# Side-chain substitutions in a minibinder against a Pandoraea STAS domain

A protein surface that mixes hydrocarbon with polar and charged groups poses a double problem. A binder must cover the nonpolar side chains closely, yet avoid stripping water from their polar neighbours without offering a partner in return. The target here, a STAS domain-containing protein from Pandoraea, presented such a surface to a helical minibinder of 63 residues.

Target sequence: MLALQTDLTHDTAGDVLAQAIDRIDAGETQVDCAGLAHFDSSALAVLLALRRHASRRGSTLAFTNLPTGLASLALVYGVDHLLSS

Starting binder: MKFSKEFLVELLKEFRFMPKSIFEEFIEEVKEDGNEEIAQILKEAYKSGDIEKAAEKLLKILQ

Here is the predicted structure of the unmutated complex.
């Protein structure tokens, strides 16, 4: 299980993405969002990039505990179904 | 869910700080998922900074 840290914003997005990709390549299939406290649209972009990366490897990521605010961002961009269940 | 114009304006203001490589990948995902009109609005907001107009366009789509 890959547990996200408190900050996933434009300032941290590059580092979080790189570290998470390493975890996915090591076999992680679950991304737990319960720890996210500070996020913006970059957080959504990172989650979708991770989803796409796992899919290219033949894996499916499960996103758990998605904050309501982040789910609202996904609705604005028309990609909410990509992060569901 | 209903979004206010004020919410969309604030969202688009922060959107322009997205790192370029992450932005480009995100826009491709939005386009490939069939949301080309949303993707185009976001690209214009990212490049031009005309946040008010972009927020109005998004609001019409999301109504």
């Amino acid at each position: 299980m890959l547990a996200l840290q408190t900050d996933l914003t434009h300032d941290t997005a590059g580092d979080v993405l790189a570290q998470a990709i390493d975890r996915i390549d090591a076999g992680e299939t679950q991304v737990d969002c319960a720890g996210l406290a500070h996020f913006d649209s970059s957080a959504l972009a990172v989650l979708l990039a991770l989803r796409r990366h796992a899919s290219r490897r033949g894996s499916t990521l499960a996103f758990t505990n998605l904050p309501t605010g982040l789910a609202s961002l996904a609705l604005v961009y028309g990609v909410d179904h990509l992060l569901s269940s | 869910m209903k979004f206010s114009k004020e919410f969309l304006v604030e969202l688009l203001k922060e959107f322009r700080f997205m790192p370029k490589s992450i932005f480009e990948e995100f826009i491709e995902e939005v386009k490939e998922d069939g949301n080309e009109e949303i993707a185009q609005i976001l690209k214009e907001a990212y490049k031009s900074g005309d946040i008010e107009k972009a927020a109005e366009k998004l609001l019409k789509i999301l109504q």

Every structure and outcome below reflects how a structure prediction model saw the interface, and none was measured in a laboratory. In each round, substitutions were made in the parent, meaning the best binder so far, and the variant was compared with it.

## Round 1: Val30→Phe

The Val30→Phe variant underperformed the parent in silico. Val30, in the binder's second helix, had only grazed target Tyr77 and Val79. With phenylalanine, the binder could not be placed reliably, perhaps because the ring needed more room than this position offered.

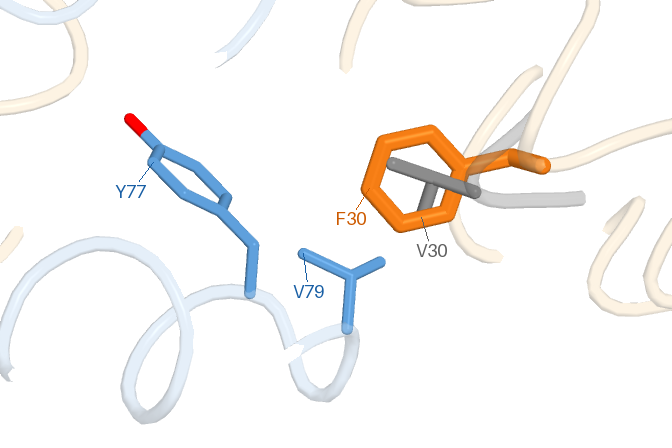
Val30→Phe beside target Tyr77 and Val79, with the old side chain in gray, the new one in orange and target residues in blue. These views use one predicted model apiece and draw its polar contacts as dashes; a bond that most other predictions lack is treated as absent in the text.

## Round 2: Ile22→Gln

Ile22→Gln underperformed by a wide margin in silico. The isoleucine, also in helix 2, had rested against target Ala13, and the variant had no dependable pose. An alanine methyl group offers an amide no hydrogen bond, so glutamine was probably a poor chemical match.

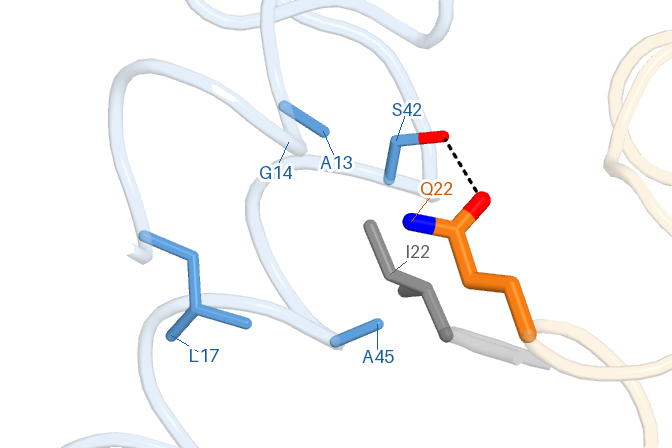
Ile22→Gln with target Ala13, Gly14, Leu17 and Ala45.

## Round 3: Glu14→Asn

With Glu14→Asn, the design greatly underperformed in silico. Glu14, in helix 1, had lain against target Asp40, bringing two negative charges together. Removing one might have seemed helpful, but the modelled placement became uncertain, and the parent's contacts did not explain why.

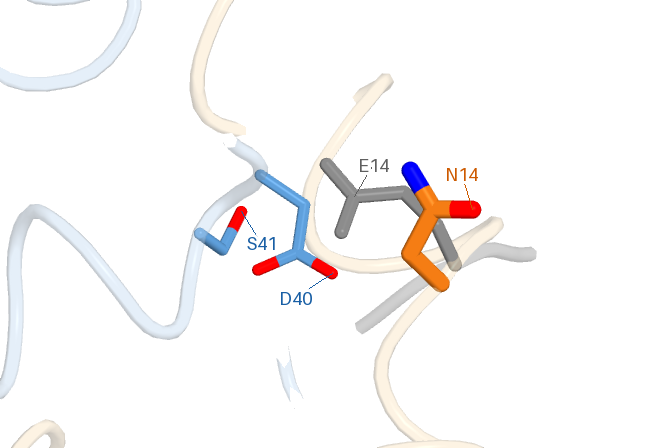
Glu14→Asn near target Asp40 and Ser41, with the variant laid onto the parent's pose.

## Round 4: Pro19→Asn

Pro19→Asn underperformed the parent in silico. This loop proline had leaned on target His10, whereas asparagine made no lasting contact. Proline both supplies a nonpolar ring and restricts the backbone, and either property may have mattered.

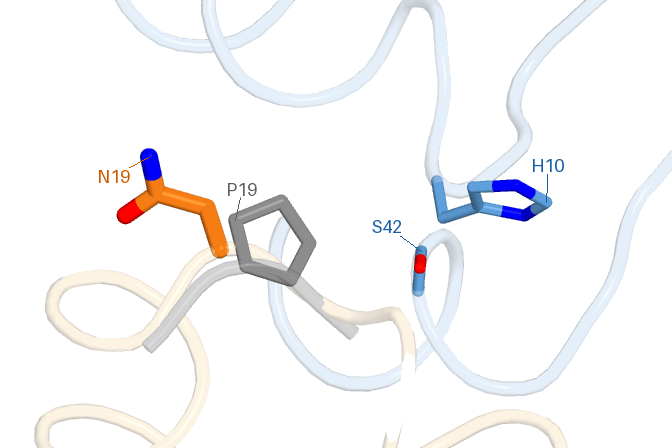
Pro19→Asn near target His10 and Ser42.

## Round 5: Met18→His and Asn35→Gln

Together, Met18→His and Asn35→Gln underperformed badly in silico. Both positions lay in binder loops. Met18 had covered target Ser41 and Ala45, while Asn35 had touched target Gly78 and hydrogen-bonded to its backbone. No reliable complex emerged. A polar ring might fit poorly where flexible methionine had been, but this round alone could not separate the two effects.

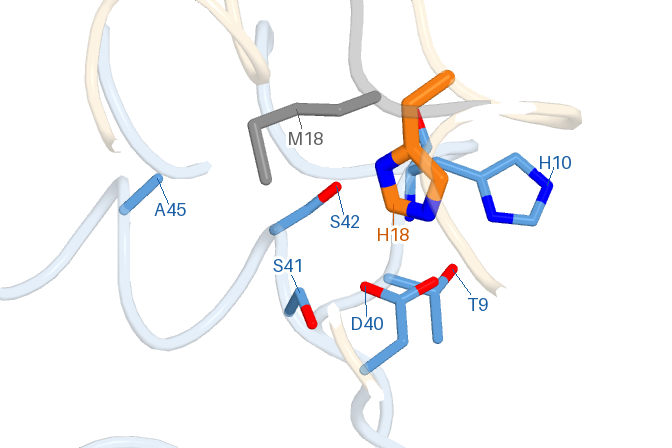
Met18→His near target Ser41, Ser42 and Ala45, with the variant superimposed on the parent's pose.

## Round 6: Phe3→Tyr

The parent far outperformed the Phe3→Tyr variant in silico. Phe3, in the binder's opening loop, had packed against target Val76, and one added hydroxyl left the pose in doubt. The cost of burying that polar group near hydrocarbon was a plausible cause.

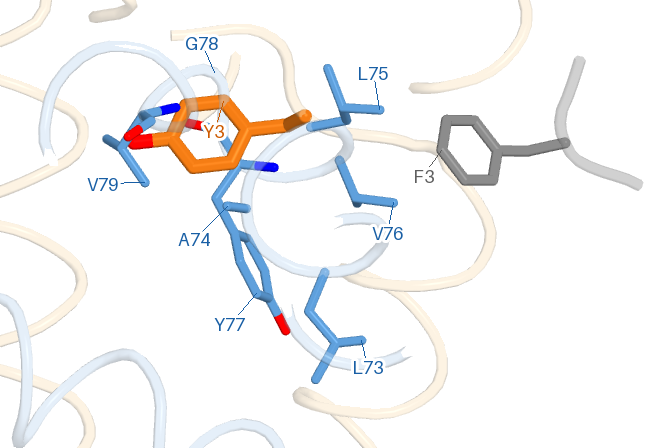
Phe3→Tyr near target Leu75, Val76 and Tyr77, shown in the parent's pose.

## Round 7: Phe15→Ala

Phe15→Ala underperformed heavily in silico. From helix 1, the ring had reached target Ser41 and Tyr77, and without it the binder found no convincing position. Trimming it to a methyl group probably left a gap at the interface or within the binder itself.

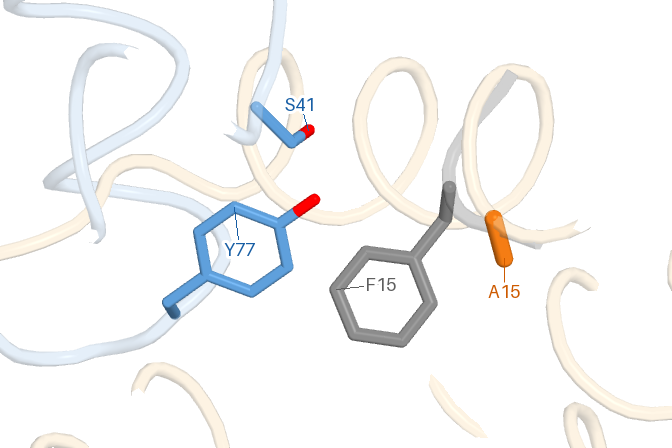
Phe15→Ala with target Ser41 and Tyr77, overlaid on the parent's pose.

## Round 8: Glu29→Ile

In silico, Glu29→Ile underperformed by a large margin. Glu29, in helix 2, had packed against target Leu48 and Leu82 while forming salt bridges with target Arg51 and Arg52. Isoleucine could offer hydrocarbon but no countercharge, which may explain why the variant's placement was unresolved.

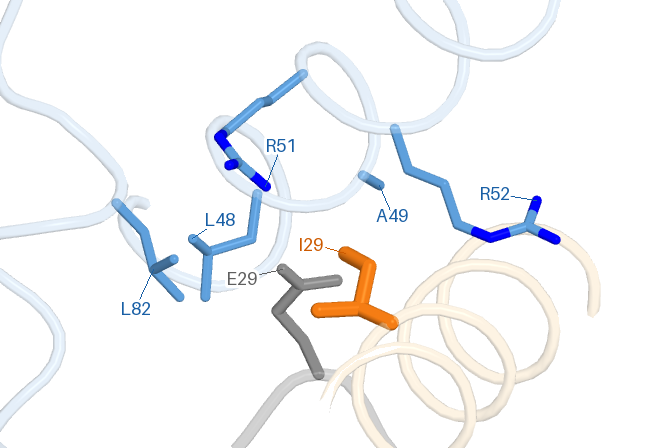
Glu29→Ile among target Leu48, Arg51, Arg52 and Leu82.

## Round 9: Phe15→Ile and Glu29→Ile

The combination of Phe15→Ile and Glu29→Ile strongly underperformed in silico. It removed both the ring beside target Tyr77 and the charge facing the target arginines, and gave no trustworthy pose. Because Glu29→Ile had been very damaging alone, little could be learned about isoleucine at position 15.

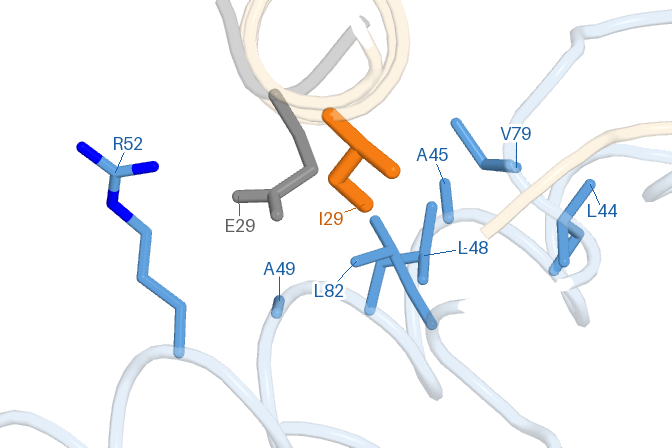
Glu29→Ile near target Leu48, Arg52 and Leu82, with the variant laid onto the parent's pose.

## Round 10: Glu14→Arg

The charge reversal Glu14→Arg underperformed in silico. Arginine might have paired with target Asp40, the glutamate's neighbour. Instead, the binder adopted a different pose, with Arg14 against target Tyr77 and Gly78. Neither attempt at this position thus gained anything from removing the like charge, and the starting design remained the parent.

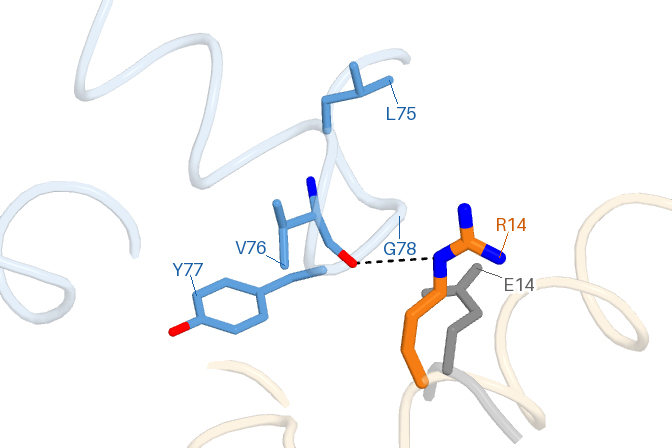
Glu14→Arg near target Tyr77 and Gly78, with the old binder laid onto the new pose.

## Round 11: Leu11→Ala and Asp33→Ala

The variant carrying Leu11→Ala and Asp33→Ala far outperformed the parent in silico, and both substitutions were carried forward. In helix 1, Leu11 had contacted target Leu73 and Val76, whereas Ala11 hydrogen-bonded through its backbone to target Ser41. In helix 2, Asp33 had touched target His81 and Leu82 and hydrogen-bonded to the histidine. Ala33 merely brushed target Gly78, Val79 and His81.

Elsewhere, binder Phe7 settled onto target Leu73 and Val76, and the close approach of like charges at binder Glu14 disappeared. Binder Glu29 and Asn35 lost their packing on target Leu82 and Gly78, respectively. The smaller side chains may have let the interface resettle, but neither substitution could be credited alone.

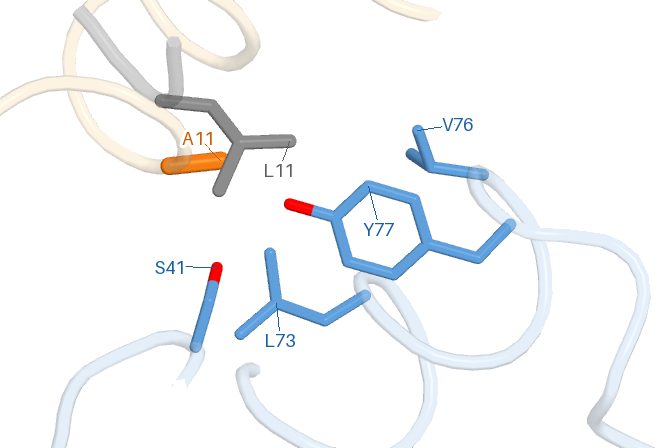
Leu11→Ala with target Ser41, Leu73, Val76 and Tyr77.

## Round 12: Phe17→Leu

Phe17→Leu outperformed the new parent in silico and was kept. At this helix 1 position, both side chains lay against target His10, so the contact did not require an aromatic ring. Binder Val30 gained packing on target Val79, while losses included the Ala11 hydrogen bond and the contact of binder Glu14 with target His10. Leucine may have allowed a better overall fit.

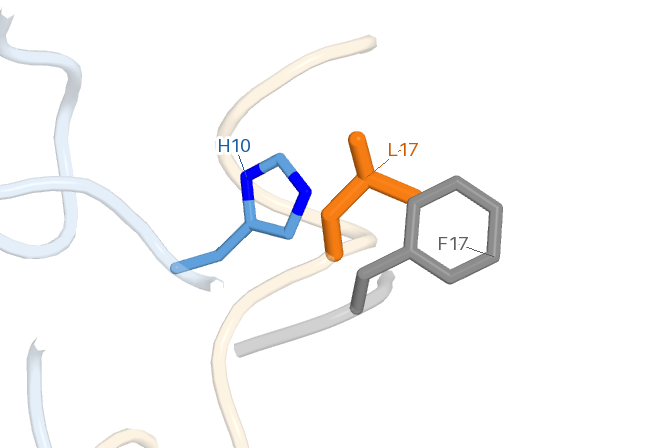
Phe17→Leu beside target His10.

## Round 13: Val30→Leu

Val30→Leu underperformed severely in silico. Valine had met target Val79, whereas leucine reached target Tyr77. The Ala11 hydrogen bond returned, but binder Phe3 and Phe7 lost contact with target Ser72 and Leu73, respectively. The longer side chain may have shifted distant parts of the interface.

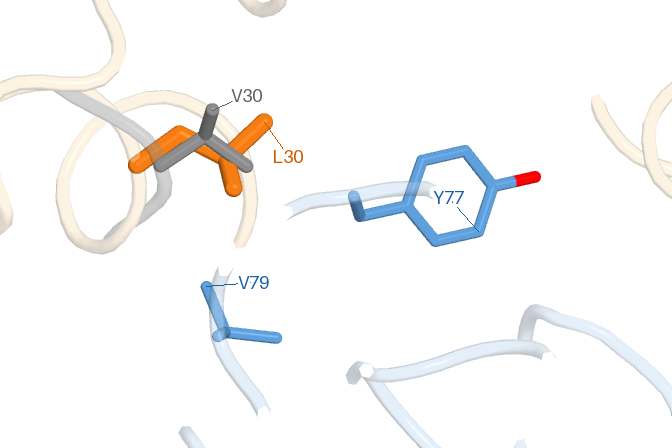
Val30→Leu with target Tyr77 and Val79.

## Round 14: Met1→Asn and Leu12→Met

Met1→Asn with Leu12→Met performed about level with the parent in silico, and neither was retained. The binder's first residue lost its contact with target Leu75, while Met12, in helix 1, packed against target Tyr77, which leucine had only skimmed. Binder Glu14 gained hydrogen bonds to target Ser41, but binder Phe15 and Val30 lost packing. The gains and losses may have cancelled.

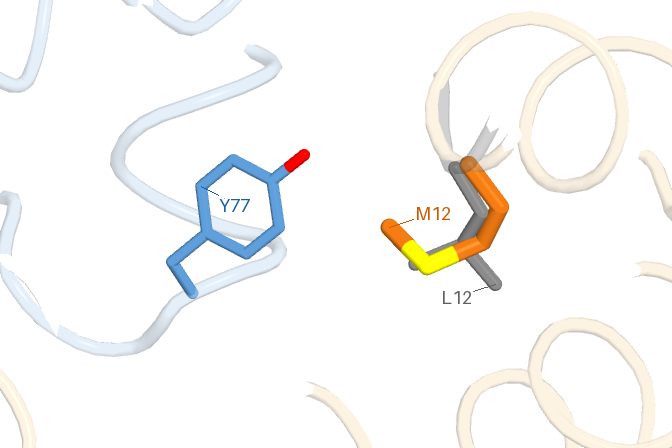
Leu12→Met beside target Tyr77.

## Round 15: Val30→Ile

The parent outperformed the Val30→Ile variant in silico. Although larger than valine, isoleucine gave up the packing on target Val79 and made only glancing contact with that residue and target Tyr77. Phenylalanine, leucine and isoleucine had now all fared worse than valine, suggesting limited room, although the penalty did not simply follow size.

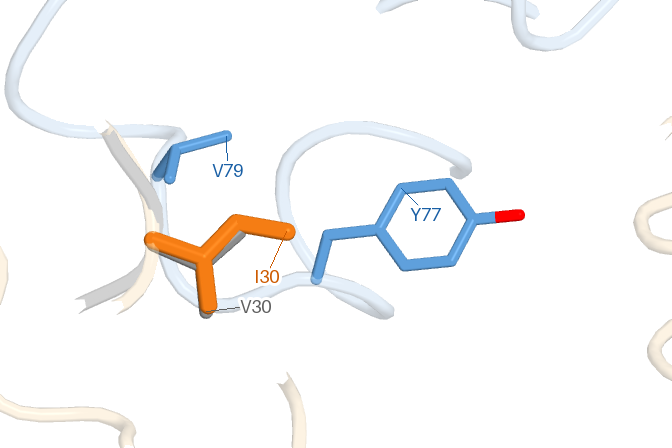
Val30→Ile near target Tyr77 and Val79.

## Round 16: Ala11→Leu

The reversion Ala11→Leu roughly matched the parent in silico, so alanine stayed. Leucine packed against target Leu73, Val76 and Tyr77, where alanine had scarcely reached the surface. Binder Phe15 gained contact with target Tyr77, but binder Phe3 and Phe7 lost some of theirs. This tolerance hinted that Asp33→Ala had mattered more in round 11, although position 17 had changed since then.

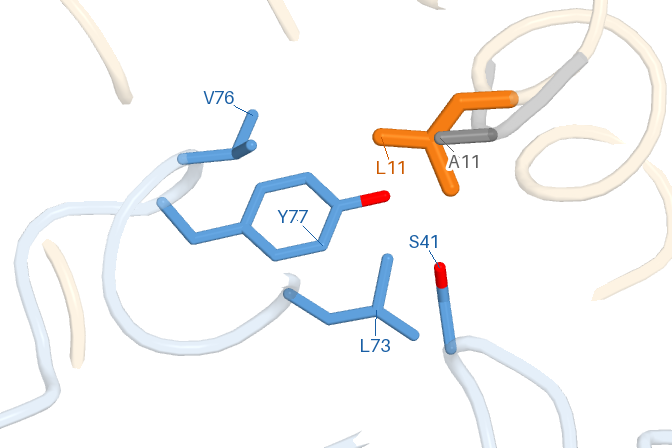
Ala11→Leu among target Ser41, Leu73, Val76 and Tyr77.

## Round 17: Leu8→Val

Leu8→Val underperformed in silico. Leucine had extended from helix 1 to target Val76, but valine, apparently too short, held no consistent contact. New backbone hydrogen bonds from binder Ala11 to target Ser41 and Tyr77 did not make up the difference.

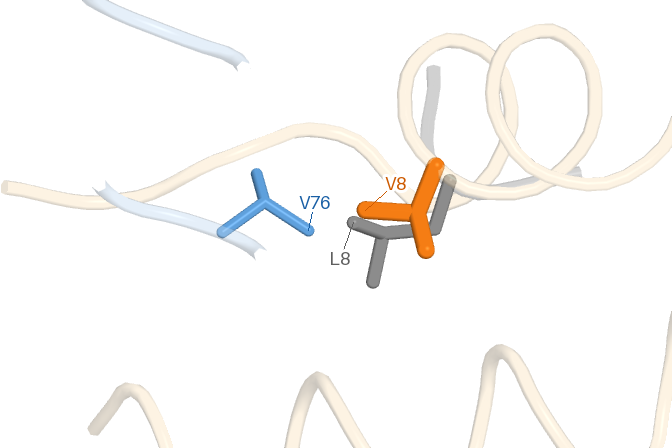
Leu8→Val beside target Val76.

## Round 18: Asn35→Gln

On its own, Asn35→Gln outperformed the parent in silico and was adopted. Glutamine preserved the loop's hydrogen bond to the backbone of target Gly78 and added packing on that residue, plausibly through its extra methylene group. Binder Val30 lost its contact with target Val79, which was therefore dispensable. The result pointed to Met18→His as the likelier problem in round 5, though the parents differed.

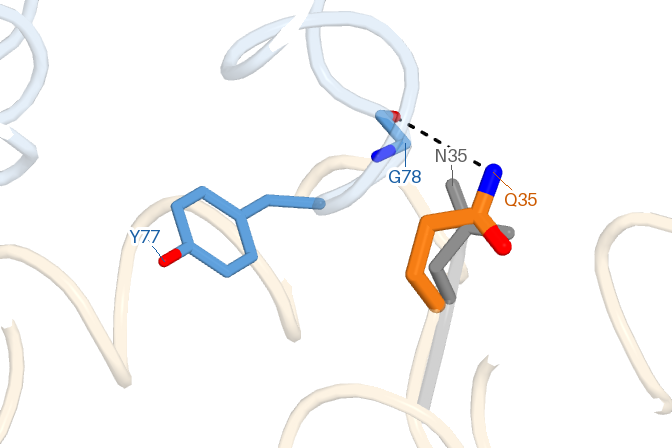
Asn35→Gln near target Tyr77 and Gly78.

## The resulting design

The best design carried Leu11→Ala, Phe17→Leu, Asp33→Ala and Asn35→Gln. It far outperformed the starting binder in silico, and its interface was predicted with confidence.

Final binder: MKFSKEFLVEALKEFRLMPKSIFEEFIEEVKEAGQEEIAQILKEAYKSGDIEKAAEKLLKILQ

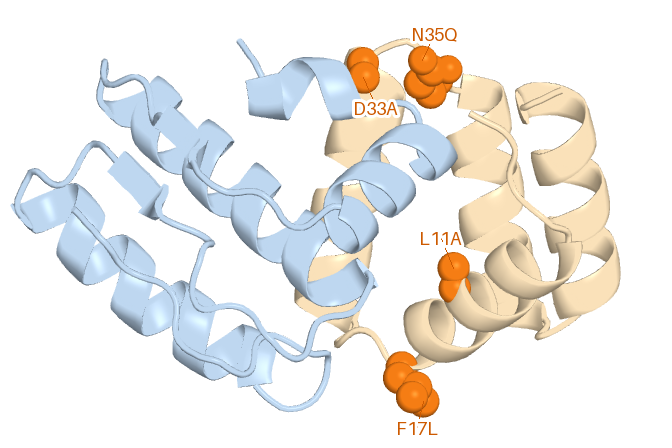
The whole final complex, with the target in pale blue, the binder in pale orange and side chains that differ from the start as orange spheres.

## What this target asks of a binder

The predictions favored broad nonpolar coverage. Binder Phe3, Phe7, Leu8 and Leu62 gathered around target Val76, and binder Phe26, Ile38 and Leu42 around target Tyr77, although only positions 3 and 8 among these were varied. Binder Phe15 and Met18 covered target Ser41, binder Leu17 and Pro19 met target His10, and binder Ile22 lay against target Ala13 and Leu17.

Polar side chains were favored where they had partners. Binder Glu29 and the untested Glu32 paired with target Arg52, and binder Gln35 reached the backbone of target Gly78. Binder Glu14 hydrogen-bonded to target Ser41 and was preferred to asparagine or arginine, despite again lying near target Asp40 in the final complex.

The predictions argued against adding polarity at binder positions 3, 19 and 22, shortening Leu8 or Phe15, replacing Glu29 with hydrocarbon, or enlarging Val30. They accepted either alanine or leucine at position 11 and, on indirect evidence, favored alanine over aspartate at position 33.